# Designing a nanobody against ArsR

The target is the regulatory protein ArsR: MSSESKQDAVFKALANGKRRQMLDAIKDAPLTTGALCERFGEMDRCTVMQHLKVLEEAELIVARREGRERWNHLNALPIQAIHDRWISQYAGHAMNVLSALKGDLED

The starting nanobody, numbered sequentially like the target: EVQLVESGGGLVQAGGSLRLSCAASGSISNIDIAGWYRQAPGKQRVVVASITSGGSTDYSNSVKGRFTISRDNAKNTVYLQMNSLKPEDTAVYYCWLDDFYGGDYWGQGTQVTVSS

Backbone model:
Amino acid sequence: MSSESKQDAVFKALANGKRRQMLDAIKDAPLTTGALCERFGEMDRCTVMQHLKVLEEAELIVARREGRERWNHLNALPIQAIHDRWISQYAGHAMNVLSALKGDLED
Amino acid sequence: EVQLVESGGGLVQAGGSLRLSCAASGSISNIDIAGWYRQAPGKQRVVVASITSGGSTDYSNSVKGRFTISRDNAKNTVYLQMNSLKPEDTAVYYCWLDDFYGGDYWGQGTQVTVSS
Repeated sequence: MSSESKQDAVFKALANGKRRQMLDAIKDAPLTTGALCERFGEMDRCTVMQHLKVLEEAELIVARREGRERWNHLNALPIQAIHDRWISQYAGHAMNVLSALKGDLED
Repeated sequence: EVQLVESGGGLVQAGGSLRLSCAASGSISNIDIAGWYRQAPGKQRVVVASITSGGSTDYSNSVKGRFTISRDNAKNTVYLQMNSLKPEDTAVYYCWLDDFYGGDYWGQGTQVTVSS
């Protein structure tokens, strides 16, 4: 699978607001699948599990069985890859445009 | 307002086939995940099959090789082809759609009954 195909999967996984909220929920510490279902109790349990599957397939979470429970750990590496490839490079462009505009206004 | 309408359920003998359809009425954003769930009498609703916007599919072990989920995004329609039906497939089947903007939509359910 090409690196572009992997990044497409990450973008698609991040595009849904519910999945971003799930990532935020495990940002500081992992949560069990049961705890996520409880936190997102407005959604059907099966729906929460389908979203977690999309996140796992995008490698944004790593699920580990510890005892009788399944723990979901954040994997931020694909997000860092997007930052390095897209956000940091385009931030330089935006700063160049702002510097040019500031120069024009000071004249 | 979005409403999901299932069709294609009914009574069929074991070994037979049915094709379920789920059409969204009204305006719906790009579909993120679509799926079919079923609920047998006295049991919890469980996932049968799902399909993502990228075409990735997933099936419960009990239906792998017998059921096929597909979607037609232009028509906002999701299908479940059910082959080699067994009495244990008897349930109310619900379609479910989740859009990219937080919309979560469920159908009213369609009864599938497989007689031995």

All structures and binding effects here are predictions from computer models, not measurements.

## Design 1: I33->T and F100->W

Q: Consider I33->T with F100->W. Does the pair raise, lower or preserve predicted binding?

A: It lowers it. The replacements put a smaller, polar side chain in the binder's CDR1 and a larger ring in CDR3. Neither this design nor the starting nanobody docks reliably, so contacts cannot explain the difference. The starting sequence remains the current lead.

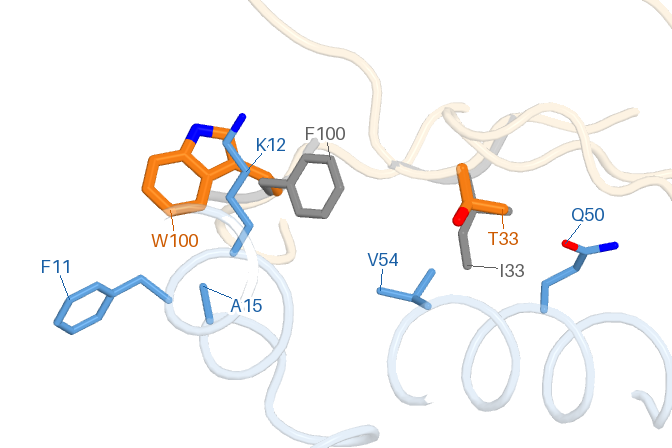
F100->W and I33->T near target F11, A15 and Q50, with the old binder overlaid on the new pose (old side chains gray, new ones orange, target residues blue). Dashes in these pictures mark polar contacts in a single prediction; only those that persist from model to model count as bonds in the text.

## Design 2: D32->T and D104->N

Q: Comment on whether D32->T with D104->N favours or disfavours binding.

A: The pair disfavours predicted binding and is dropped. CDR1 and CDR3 each lose a negative charge, but without a dependable pose the cause remains unknown.

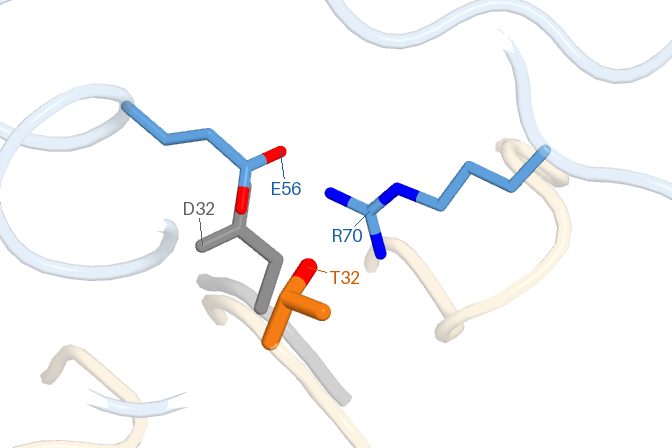
D32->T with target E56 and R70, the old binder overlaid on the new pose.

## Design 3: F100->E and D104->M

Q: If F100->E and D104->M were adopted, would they be worth keeping?

A: No, predicted binding declines. CDR3 trades a ring for an acid at one position and an acid for a hydrophobic chain at the other. The binder's placement is still uncertain.

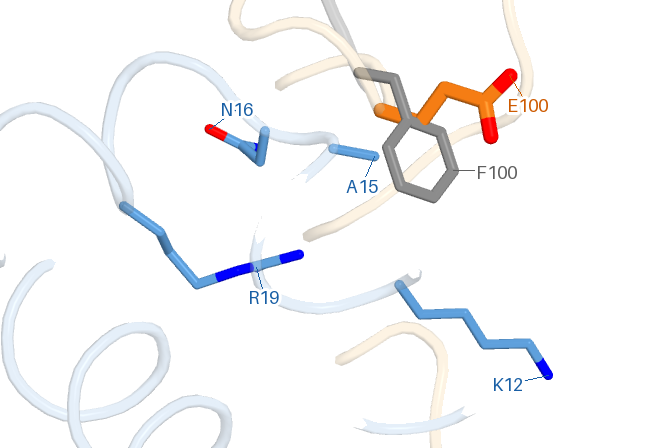
F100->E with target K12, A15, N16 and R19.

## Design 4: D32->E and I33->S

Q: Would D32->E with I33->S be a gain or a loss for binding?

A: A predicted loss. The CDR1 acid lengthens while its neighbour becomes small and polar. No reliable pose shows which replacement matters, and neither is kept.

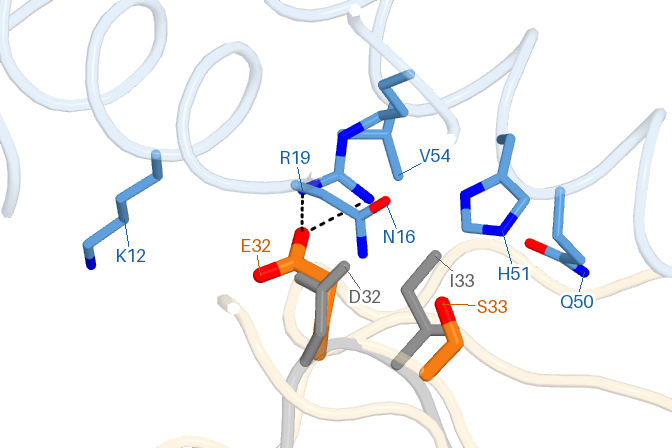
D32->E and I33->S with target N16, R19, Q50 and H51.

## Design 5: I33->F and D58->Q

Q: Is the variant with I33->F and D58->Q worth synthesizing for tighter binding?

A: No, it is predicted to bind worse. Adding a ring to CDR1 and removing a charge from CDR2 leaves the docking unresolved. Smaller and larger residues at binder position 33 have now both appeared in losing designs, though never alone.

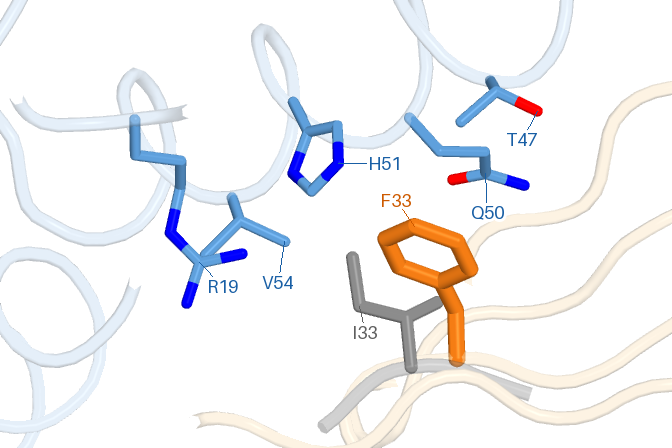
I33->F with target R19, T47, Q50 and H51.

## Design 6: T52->F, S56->R and D98->E

Q: Consider T52->F, S56->R and D98->E together. Do they raise, lower or preserve predicted binding?

A: They lower it. CDR2 gains a ring and a positive charge, and a CDR3 acid lengthens, but there are no trustworthy contacts to interpret. The starting sequence is still the current lead.

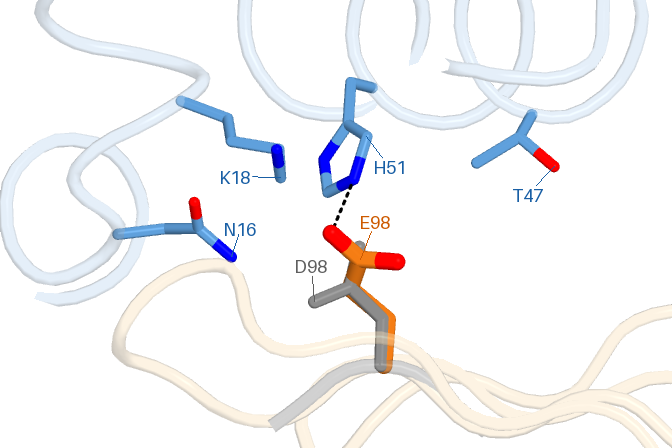
D98->E with target N16, K18, T47 and H51.

## Design 7: T52->F, G54->N and T57->K

Q: Comment on whether T52->F, G54->N and T57->K favour or disfavour binding.

A: They favour predicted binding, and this design becomes the current lead. A defined pose emerges for these CDR2 residues. Binder F52 rests against target V54, binder N54 grazes target K12, and binder K57 has no consistent partner. A ring against valine is a plausible hydrophobic anchor, but T52->F also appears in design 6, so it cannot take the credit alone.

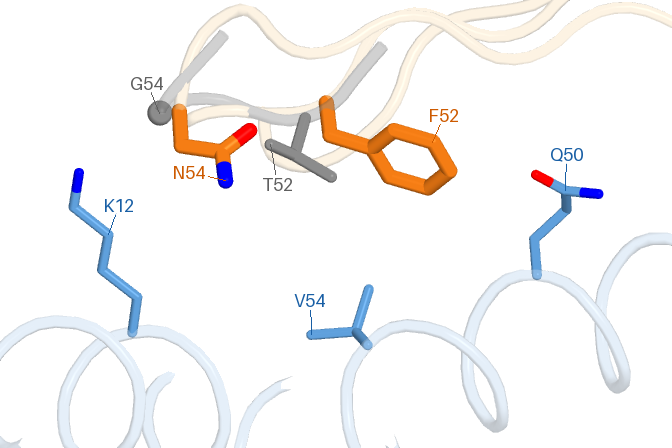
T52->F and G54->N with target K12, Q50 and V54.

## Design 8: S50->Y and G103->D

Q: If S50->Y and G103->D were adopted, would they be worth keeping?

A: No, predicted binding declines. In the current lead, binder S50 in CDR2 hydrogen-bonds to target Q50, and binder G103 in CDR3 brushes target K18. With the replacements, the pose becomes unreliable. Tyrosine may be too bulky for the serine's place, or the loop may need glycine's flexibility.

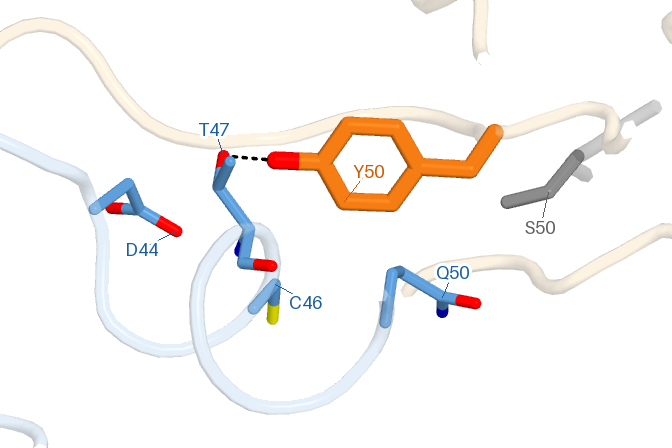
S50->Y with target D44, C46, T47 and Q50.

## Design 9: D32->Y, S50->Y and G102->Q

Q: Would D32->Y, S50->Y and G102->Q be a gain or a loss for binding?

A: A large predicted loss. In the current lead, binder D32 hydrogen-bonds to target N16 and forms a salt bridge with target R19. Tyrosine cannot supply that charge. The design also replaces the serine that bonds to target Q50 and a CDR3 glycine that skims target K18, and it no longer docks convincingly. Losing the acid may help explain why it falls further than design 8.

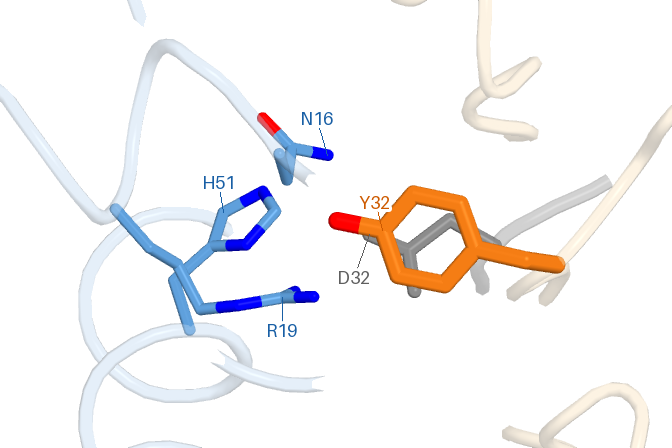
D32->Y with target N16, R19 and H51, the variant overlaid on the earlier design's pose.

## Design 10: D98->N and G102->R

Q: Is the variant with D98->N and G102->R worth synthesizing for tighter binding?

A: No, it is expected to bind worse. Binder D98 hydrogen-bonds to target N16 and H51 and makes a salt bridge with target K18, which binder G102 lightly touches. Asparagine removes the negative charge, while arginine may bring a positive one near that lysine. Either could explain why no clear pose survives.

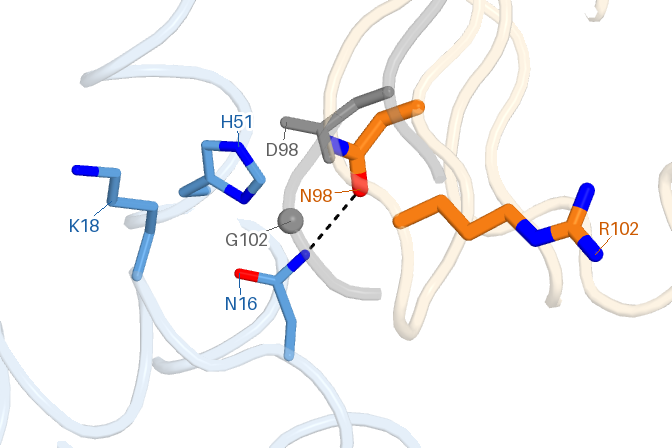
D98->N and G102->R with target N16, K18 and H51.

## Design 11: D32->E and D98->E

Q: Consider D32->E with D98->E. Does the pair raise, lower or preserve predicted binding?

A: It raises it, and this design becomes the current lead. Both acids keep their charge and lengthen by one carbon. Binder E32 retains the salt bridge to target R19 but gives up the hydrogen bond to N16. Binder E98 keeps the aspartate's bonds to target N16, H51 and K18, and now also lies against K18.

The pose shifts. Binder V47, F52 and D58 gain contact with target D44, Q50 and C46, respectively. Binder I33 loses its packing against target H51, and binder Y37 loses contact with target C46 and its hydrogen bond to the T47 backbone. The benefit may come from this reseating as well as the longer reach. Both replacements appear in earlier losing designs, so context seems to matter.

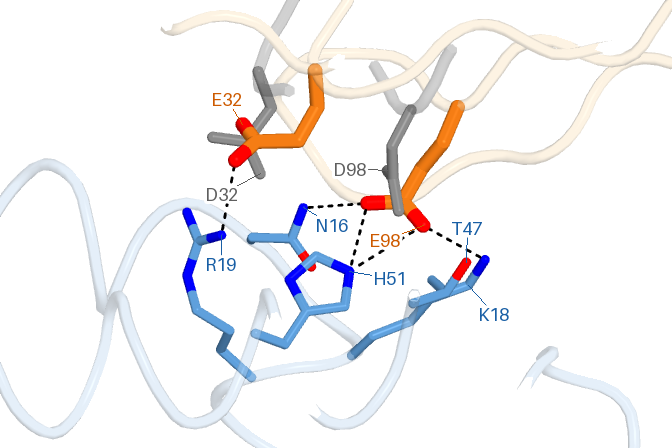
D98->E and D32->E with target N16, K18, R19 and H51.

## Design 12: I33->Y and Y101->I

Q: Comment on whether I33->Y with Y101->I favours or disfavours binding.

A: The pair strongly disfavours predicted binding and is dropped. Binder I33 only grazes target T47 and H51, whereas Y33 sits against T47 and hydrogen-bonds to target D44. In CDR3, I101 keeps the tyrosine's backbone-to-backbone hydrogen bond with target G17. These contacts do not explain the decline: a design can add a hydrogen bond and still fare worse.

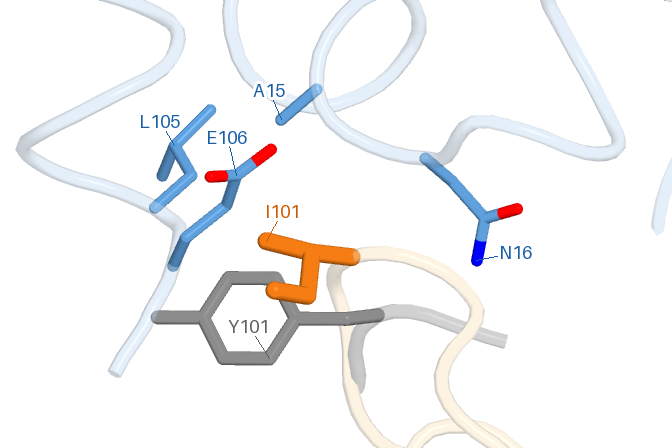
Y101->I with target A15, N16, L105 and E106.

## Design 13: A34->V and F100->L

Q: If A34->V and F100->L were adopted, would they be worth keeping?

A: Yes, predicted binding improves, and this design becomes the current lead. Binder position 34 in CDR1 has no lasting target contact as either residue. Binder F100 lies against target A15, while L100 instead makes a backbone hydrogen bond to target N16. Binder E32 also gains a hydrogen bond to N16. The smaller leucine may let CDR3 settle differently, or valine may support the loops from within; their effects are not separated.

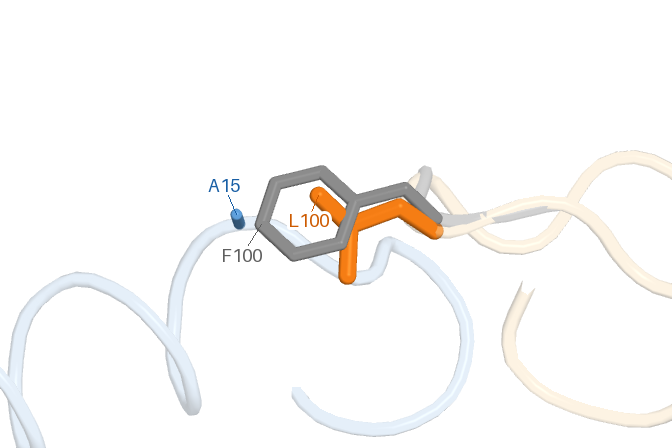
F100->L with target A15.

## Design 14: F52->T, S56->T and E98->M

Q: Would F52->T, S56->T and E98->M be a gain or a loss for binding?

A: A large predicted loss, and the pose becomes uncertain. Binder S56 has no regular partner, but the other replacements remove the ring resting on target Q50 and the acid engaging target N16, K18 and H51. Methionine has roughly glutamate's length but cannot form a salt bridge, which suggests that reach alone is not enough.

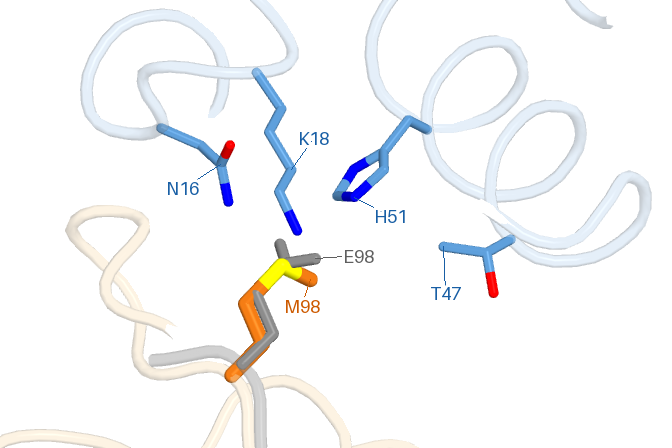
E98->M with target N16, K18, T47 and H51, the variant overlaid on the earlier design's pose.

## Design 15: S56->R and D58->S

Q: Is the variant with S56->R and D58->S worth synthesizing for tighter binding?

A: Yes, it is predicted to bind better and becomes the current lead. Binder S56 makes no stable contact, whereas R56 reaches target Q50 with a hydrogen bond, although it lies near the likewise positive target K53. Binder D58 sits against target C46, close to negatively charged target D44. S58 only brushes C46 but removes that pairing of like charges. The new bond, reduced repulsion or both may account for the gain.

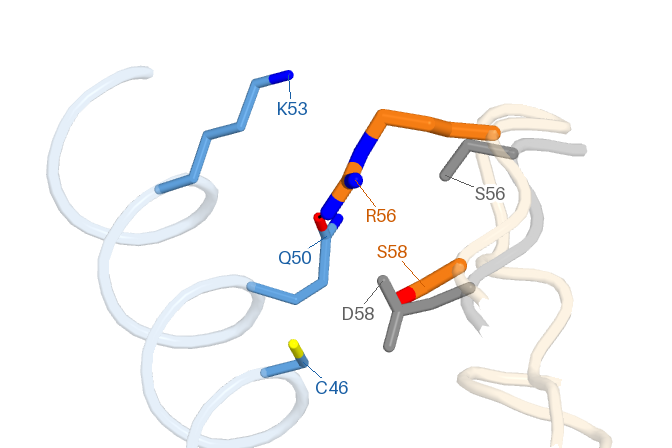
S56->R and D58->S with target C46, Q50 and K53.

## Design 16: F52->Y and E98->N

Q: Consider F52->Y with E98->N. Does the pair raise, lower or preserve predicted binding?

A: It lowers it sharply, leaving no dependable pose. Tyrosine adds a hydroxyl to the ring that meets target Q50. Asparagine shortens and neutralizes the side chain that bonds to target N16, H51 and K18. Every design that removes the acid at binder position 98 fares worse, which implicates its charge, though each carries other replacements too.

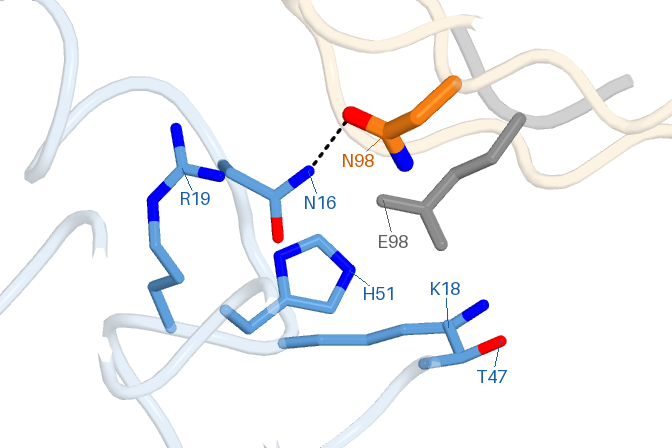
E98->N with target N16, K18, R19 and H51.

## The final design

Design 15 is the best overall: EVQLVESGGGLVQAGGSLRLSCAASGSISNIEIVGWYRQAPGKQRVVVASIFSNGRKSYSNSVKGRFTISRDNAKNTVYLQMNSLKPEDTAVYYCWLEDLYGGDYWGQGTQVTVSS

It carries D32->E, A34->V, T52->F, G54->N, S56->R, T57->K, D58->S, D98->E and F100->L. Its predicted binding is far better than the starting nanobody's, and its modelled interface is moderately confident.

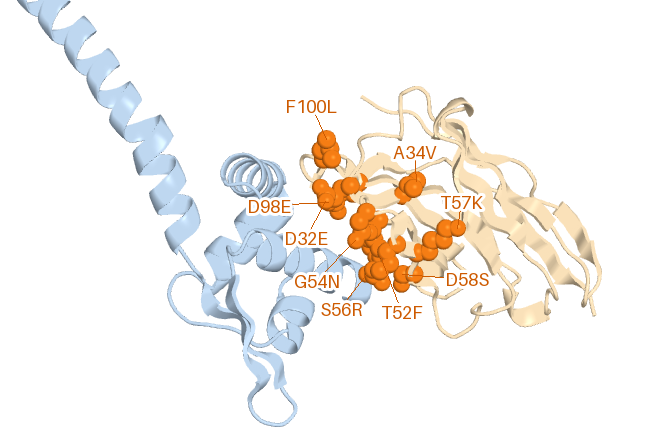
The final complex, with the target pale blue, the binder pale orange and side chains that differ from the start as orange spheres.

## What ArsR wants from a binder

The predictions favour acids facing the target's helical K18 and R19. Binder E98 and D104 form salt bridges with K18, and binder E32 with R19. Both glutamates also hydrogen-bond to target N16 and engage target H51. Nearby, binder L100 and Y101 make backbone hydrogen bonds with target N16 and G17, and the Y101 residue rests on target A15.

Along target D44 to Q50, the models favour hydrophobic packing alongside hydrogen-bond donors. Binder F52 and R56 meet target Q50, binder I33 lies against target T47, and framework residues Y37 and V47 hydrogen-bond to and pack against target D44, respectively. A small neutral residue at binder position 58 avoids placing an acid beside D44.

The predictions argue against removing the negative charge at binder positions 32, 98 or 104. They also suggest caution about tyrosine at 50, larger residues in place of G102 or G103, and replacing I33, Y101 or F52, although each warning rests on replacements made in combination.